Biochemist: The target is signal peptidase I from Actinoplanes sp.: MLLSSCGVVNAVTGTKKYTQQSPSMGATIPVGSTVTADVVDPGDYRPTRGDIVVFQPPASWEIPAHVPFLKRVVAIGGDTVQCCDKQHRLLLDGKPAGEPYVEATADNPPFDKVTLGPDEIFILGDARAESGDSAEHGPVGSDTVIGVVRTD

The starting design is a 65-residue minibinder: GKTLIQKMQEEIKKMSREEKKELAEKLKELIIERAEKQKENPIYPPISIEQLVMLYTQALKELRK

Here is the predicted structure of the unmutated complex.
Amino acid sequence: MLLSSCGVVNAVTGTKKYTQQSPSMGATIPVGSTVTADVVDPGDYRPTRGDIVVFQPPASWEIPAHVPFLKRVVAIGGDTVQCCDKQHRLLLDGKPAGEPYVEATADNPPFDKVTLGPDEIFILGDARAESGDSAEHGPVGSDTVIGVVRTD
Amino acid sequence: GKTLIQKMQEEIKKMSREEKKELAEKLKELIIERAEKQKENPIYPPISIEQLVMLYTQALKELRK
Repeated sequence: MLLSSCGVVNAVTGTKKYTQQSPSMGATIPVGSTVTADVVDPGDYRPTRGDIVVFQPPASWEIPAHVPFLKRVVAIGGDTVQCCDKQHRLLLDGKPAGEPYVEATADNPPFDKVTLGPDEIFILGDARAESGDSAEHGPVGSDTVIGVVRTD
Repeated sequence: GKTLIQKMQEEIKKMSREEKKELAEKLKELIIERAEKQKENPIYPPISIEQLVMLYTQALKELRK
């Protein structure tokens, strides 16, 4: 039962490294960069607005491969989210969200108001025009989260 | 200005129904192939799996209109 040296370290620390291959997180996580995520068992994620998560898209997204993506949790259970106001800003509970990590608010795609259920999250890429996320597919269950990216 | 993906999504909307079907099948094959090859070797392809997925889901949406 020998693991590789990288596999042994991950098992002990409860972390996993991911290399970003998509432009969907823009300057926050550039293509080619590596992040460390705390591993989360399905159902154990405690949603927090602003978290960057590793999530496995649900079957309803109809992605023909089993590939996780990195996205930001912009809304959690009990929140209402919609896009966009006249300045193309995301609205959280009816008010413009402060999103300094978004470089081009003009790229926010429109979507109708959604009120999230208690175990739901709304995830978006920071590069709004480059991201296939909840703006297209709606909220996902918090149980789709398999890792939380360390912000330190 | 429009991103490469936004431009490609606009081109998909202009395609005939048969062209959209052919593109969706090709994109599906590419996504599966790239996901498998990613496990074997680190690569940074000119277009990411997520970008291929965005085009694929756009084509599916157009076909369901």

How does it sit?

Structural biologist: These structures and binding outcomes are all predictions, with no measurements behind them. On binder helix 3, E50 forms a salt bridge with target K71 and hydrogen bonds to S22, S24 and the G132 backbone. Binder M54 lies against target E130, S131 and G132, and binder V53 meets target I63. Helix 2 rests on target P64.

Biochemist: With N41->G, does the binder become less sticky?

Structural biologist: No, it is predicted to become stickier, so G41 stays. This loop position goes from no steady contact to grazing target Q21, while binder P42 and Y44 gain contacts with target T19, Q21 and V31. Glycine's backbone freedom probably lets its neighbours settle.

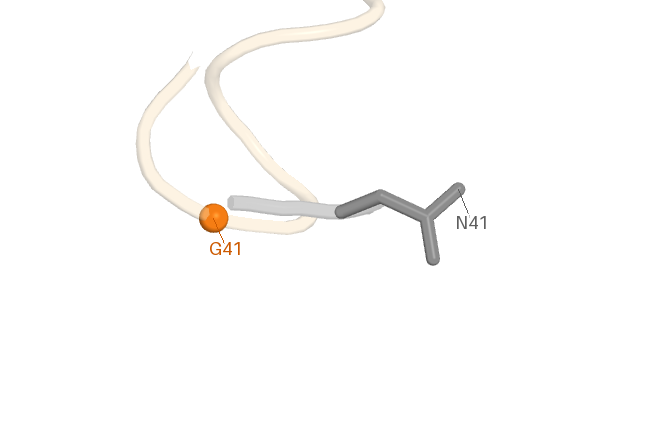
N41->G is shown with old in gray and new in orange, with no target residue (blue in close-ups) near enough to draw. These views use one predicted model apiece and draw its polar contacts as dashes; the description keeps to bonds found in a majority of the models.

Biochemist: So if I introduce G41->Q + P42->T, does binding go down?

Structural biologist: Yes, predicted binding drops sharply. Binder P42 had rested on target T19 and Q21; now the binder cannot be placed reliably. Replacing flexible glycine and rigid proline together may reshape the loop.

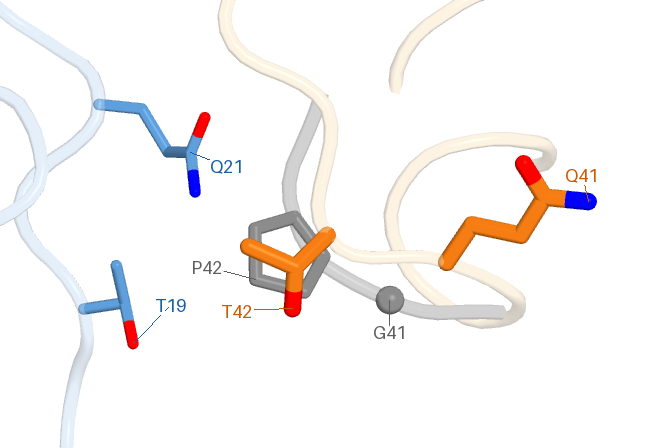
G41->Q + P42->T is shown with target T19 and Q21.

Biochemist: Is binding gained or reduced with K28->L?

Structural biologist: Reduced, in the prediction. Leucine touches target P64 as lysine does, but binder I32 leaves that proline, and binder Q38 loses its hydrogen bond to target Q21. Helix 2 may shift.

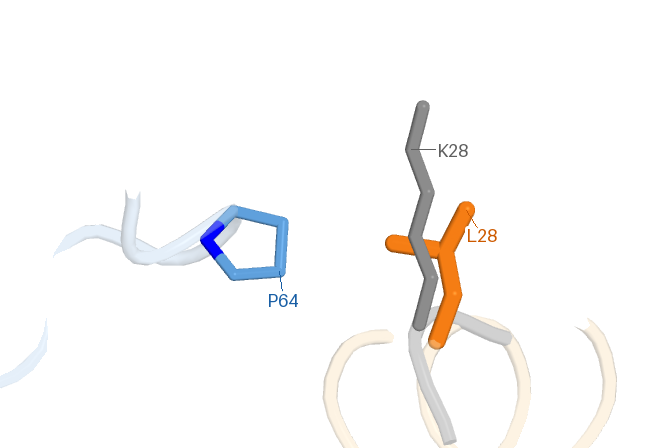
K28->L is shown with target P64.

Biochemist: Is the M54->Y candidate predicted to bind more strongly?

Structural biologist: No, it is expected to bind far more weakly, with no dependable placement. Flexible methionine fits against target E130, S131 and G132, where a bulky ring probably lacks room.

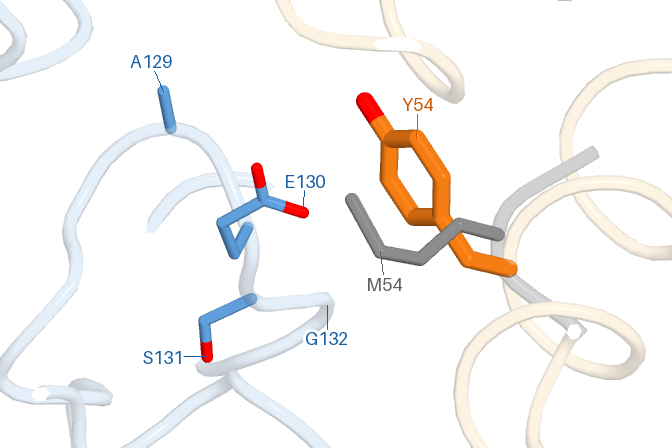
M54->Y is shown with target A129 through G132.

Biochemist: Does K61->Q make the binder less sticky?

Structural biologist: No, it is modelled as about equally sticky, and K61 stays. A hydrogen bond replaces the salt bridge to target E136, suggesting the charge is dispensable here.

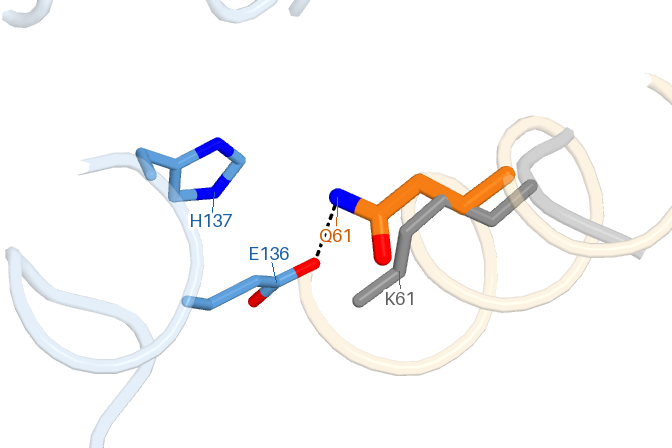
K61->Q is shown with target E136 and H137.

Biochemist: If I introduce Y44->E, does binding go down?

Structural biologist: Yes, computed binding drops. Tyrosine covers target Q21, V31 and G32, whereas glutamate only brushes G32. A carboxylate seems a poor replacement for a ring beside nonpolar valine.

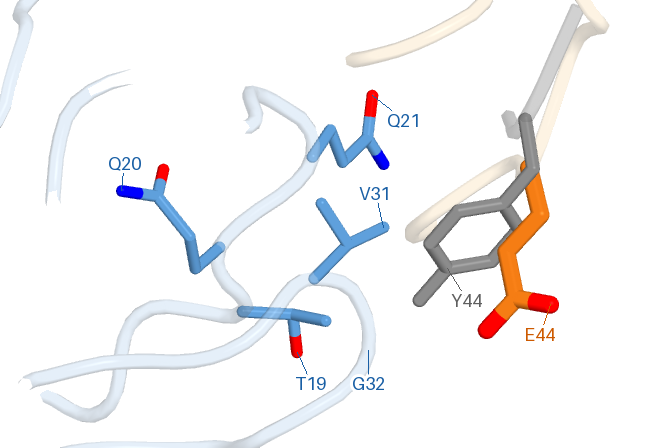
Y44->E is shown with target residues including Q21, V31 and G32.

Biochemist: Is binding gained or reduced with K28->V?

Structural biologist: Gained, by prediction, so V28 joins G41 in the best design so far. Valine keeps the contact with target P64, and binder S48 returns to target S22, though other contacts lapse. The contacts don't clearly explain the gain.

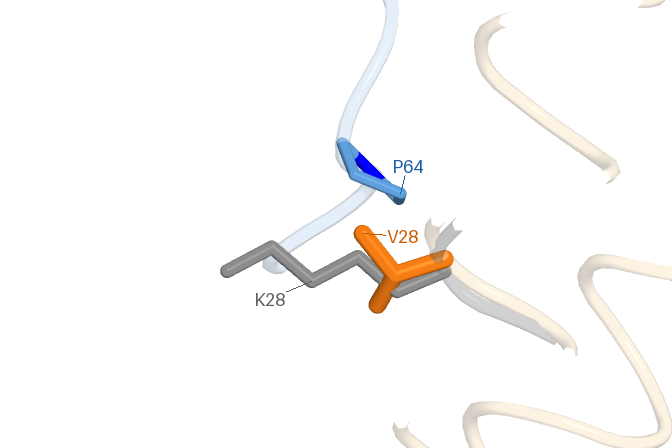
K28->V is shown with target P64.

Biochemist: Is A35->S + P42->M predicted to bind more strongly?

Structural biologist: No, modelled binding is far weaker. Serine, like alanine, only skims target A65 and V67, while methionine loses proline's contact with target T19. Serine may destabilize helix 2, or methionine loosen the loop; their effects aren't separated.

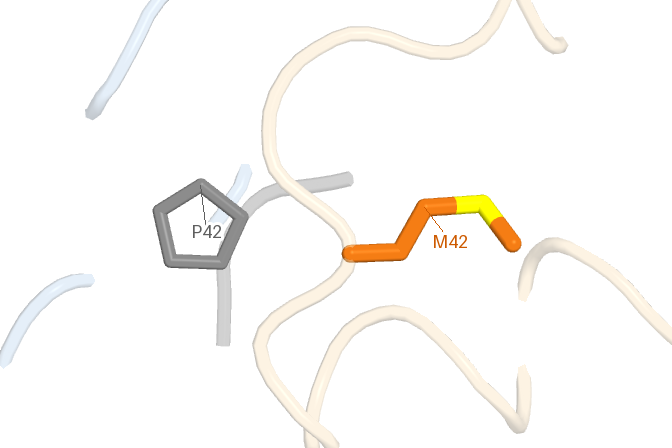
P42->M is shown with the old binder laid onto the new pose and no target residue near enough to draw.

Biochemist: With V28->R + I47->L, does the binder become less sticky?

Structural biologist: No, it is predicted to be stickier, and both carry forward. Arginine keeps valine's contact with target P64, while binder position 47 still has no steady partner. Binder K39 gains a backbone hydrogen bond to target S5, and binder P42 regains target Q21. Neither substitution can take sole credit.

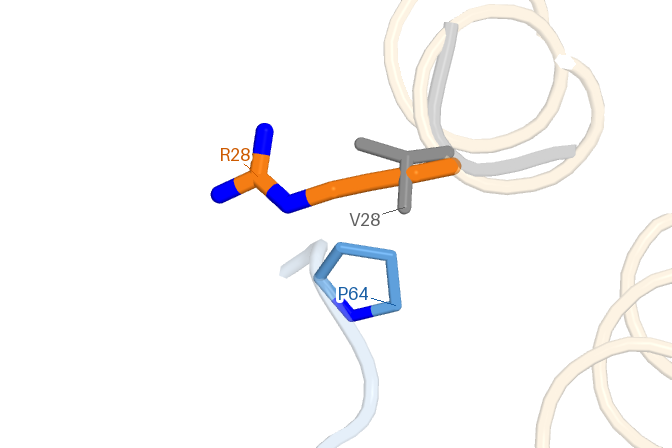
V28->R is shown with target P64.

Biochemist: If I introduce G41->N + P42->G, does binding go down?

Structural biologist: Yes, it drops steeply in the prediction, and no trustworthy bound arrangement emerges. Proline had lain against target T19 and Q21; a glycine one position along apparently cannot stand in for the glycine-proline pair.

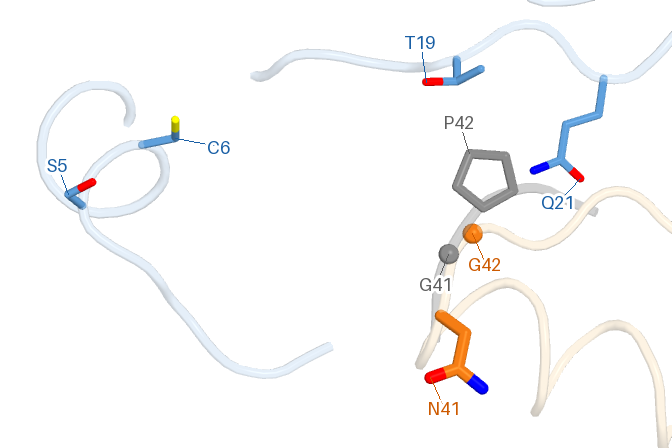
G41->N + P42->G is shown with target S5, C6, T19 and Q21.

Biochemist: Is binding gained or reduced with G41->N + Q58->K?

Structural biologist: Greatly reduced, as computed. Binder position 58 has no steady contact either way. Asparagine loses glycine's light touch on target S5, and binder P42 leaves target T19 and Q21, which hints at a disturbed loop.

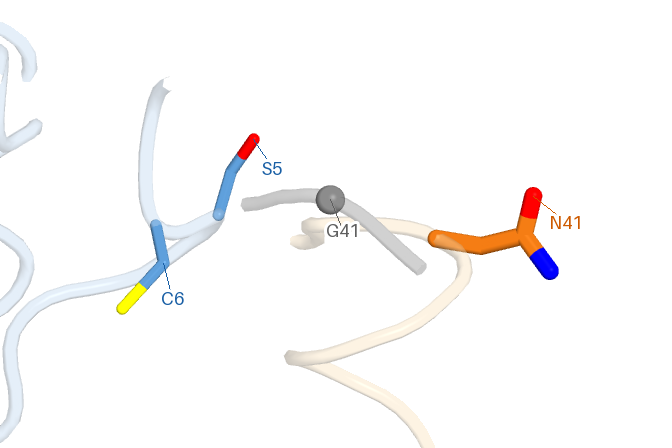
G41->N is shown with target S5 and C6.

Biochemist: Is the R28->S + Y44->R candidate predicted to bind more strongly?

Structural biologist: No, it is expected to bind more weakly. Short serine hardly reaches target P64, and arginine gives up tyrosine's contacts with target V31 and G32. Either loss could matter.

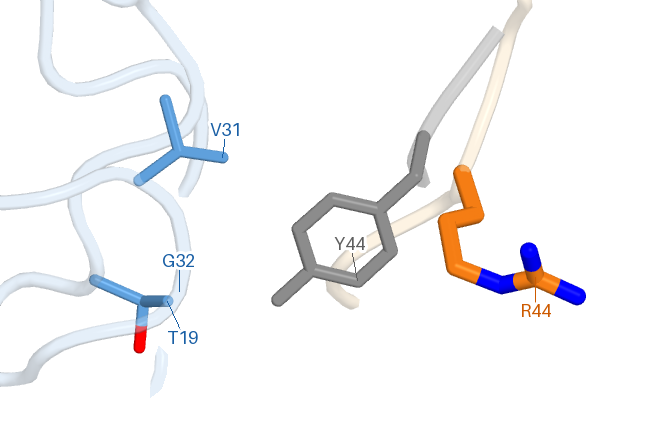
Y44->R is shown with target T19, V31 and G32.

Biochemist: Does R28->K + G41->N make the binder less sticky?

Structural biologist: Yes, far less sticky in the model. Lysine preserves the charge and the contact with target P64, but binder P42 again leaves target T19 and Q21, making asparagine the likelier cause.

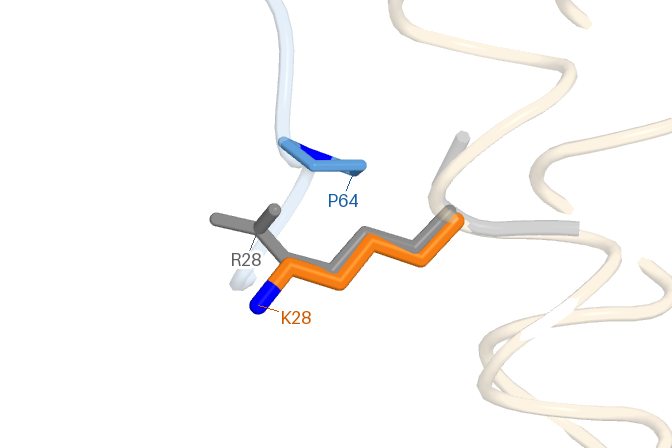
R28->K is shown with target P64.

Biochemist: If I introduce V53->F + Q58->K, does binding go down?

Structural biologist: No, predicted binding goes up, and both enter the best design so far. Valine touches only target I63; phenylalanine also reaches W61, F69 and H137. Binder K58 has no steady contact, so filling this aromatic pocket is the likely reason, though no candidate isolates it.

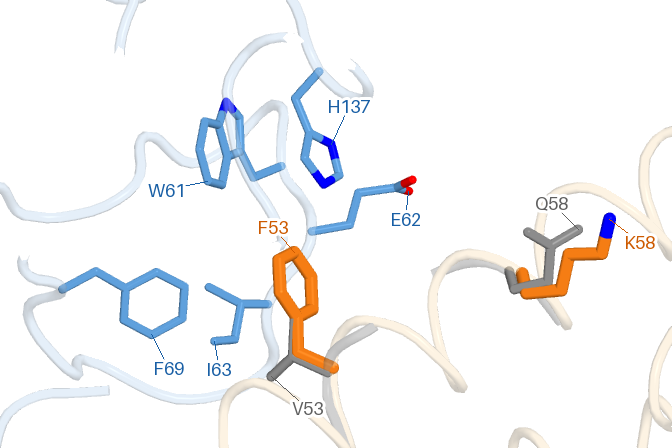
V53->F + Q58->K is shown with target W61, E62, I63, F69 and H137.

Biochemist: Is binding gained or reduced with R28->E + E50->D?

Structural biologist: Reduced, by prediction. Aspartate keeps the hydrogen bonds and salt bridge but no longer nestles against target S22 and F69. Binder E28 still meets target P64. The shorter reach, the charge reversal or both may be responsible.

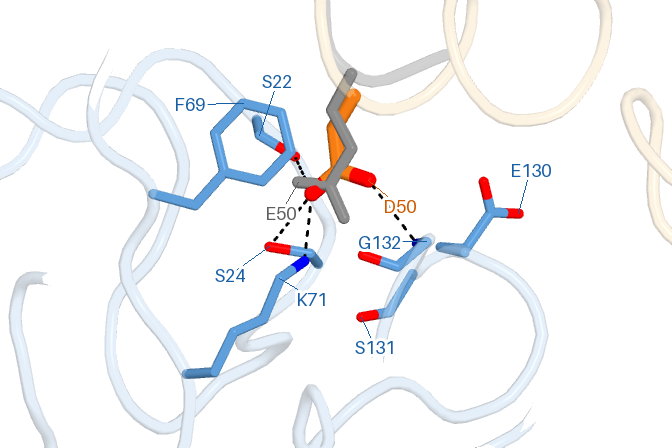
E50->D is shown with target residues including S22, S24, F69 and K71.

Biochemist: Is G41->E + S48->I predicted to bind more strongly?

Structural biologist: No, computed binding is far weaker. Isoleucine loses serine's contact with target S22, and glutamate finds no steady partner. Binder P42, I43 and Y44 lose contacts with target T19, Q21 and V31 respectively, suggesting a displaced loop.

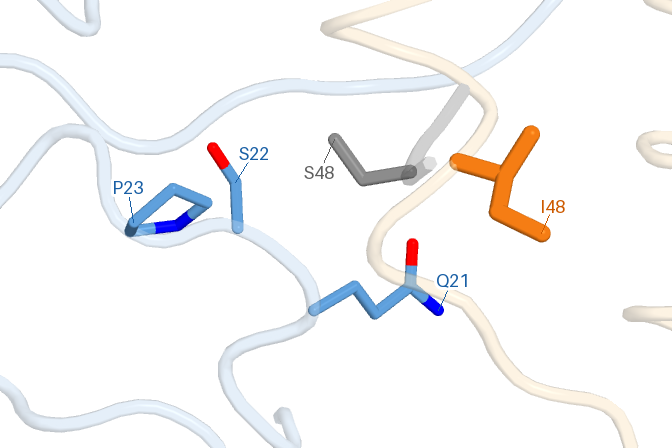
S48->I is shown with target Q21, S22 and P23.

Biochemist: Which design is best overall?

Structural biologist: The one carrying K28->R + N41->G + I47->L + V53->F + Q58->K, with a confidently modelled interface and far better predicted binding than the start: GKTLIQKMQEEIKKMSREEKKELAEKLRELIIERAEKQKEGPIYPPLSIEQLFMLYTKALKELRK

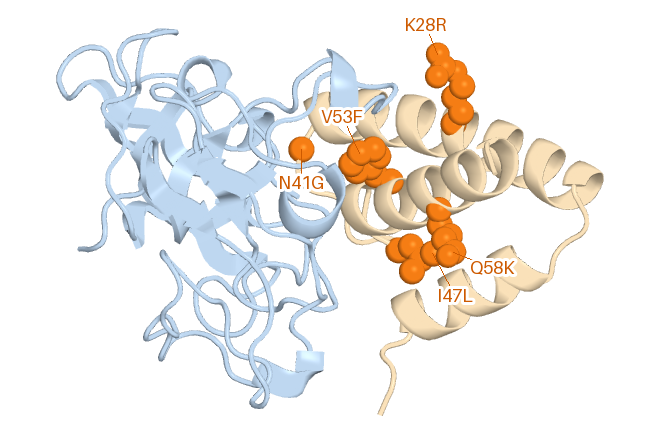
The final complex shows the target in pale blue and the binder in pale orange, with side chains that differ from the start as orange spheres.

Biochemist: What does this target want from a binder?

Structural biologist: On binder helix 3, the predictions favor a long acidic side chain at 50 for target S22, S24 and K71, an aromatic ring at 53 for the pocket around target W61 and F69, and pliable methionine at 54. In the binder loop, they favor glycine at 41, proline at 42 against target T19, and tyrosine at 44 over target V31 and G32.

Helix 2 covers target P64, with arginine at binder position 28 in the best design, though that position follows no simple rule of size or charge. The predictions argue against tyrosine at 54, charged residues at 44 and, most consistently, disturbing the glycine-proline pair: every candidate that does so fares far worse, although each also carries a second substitution.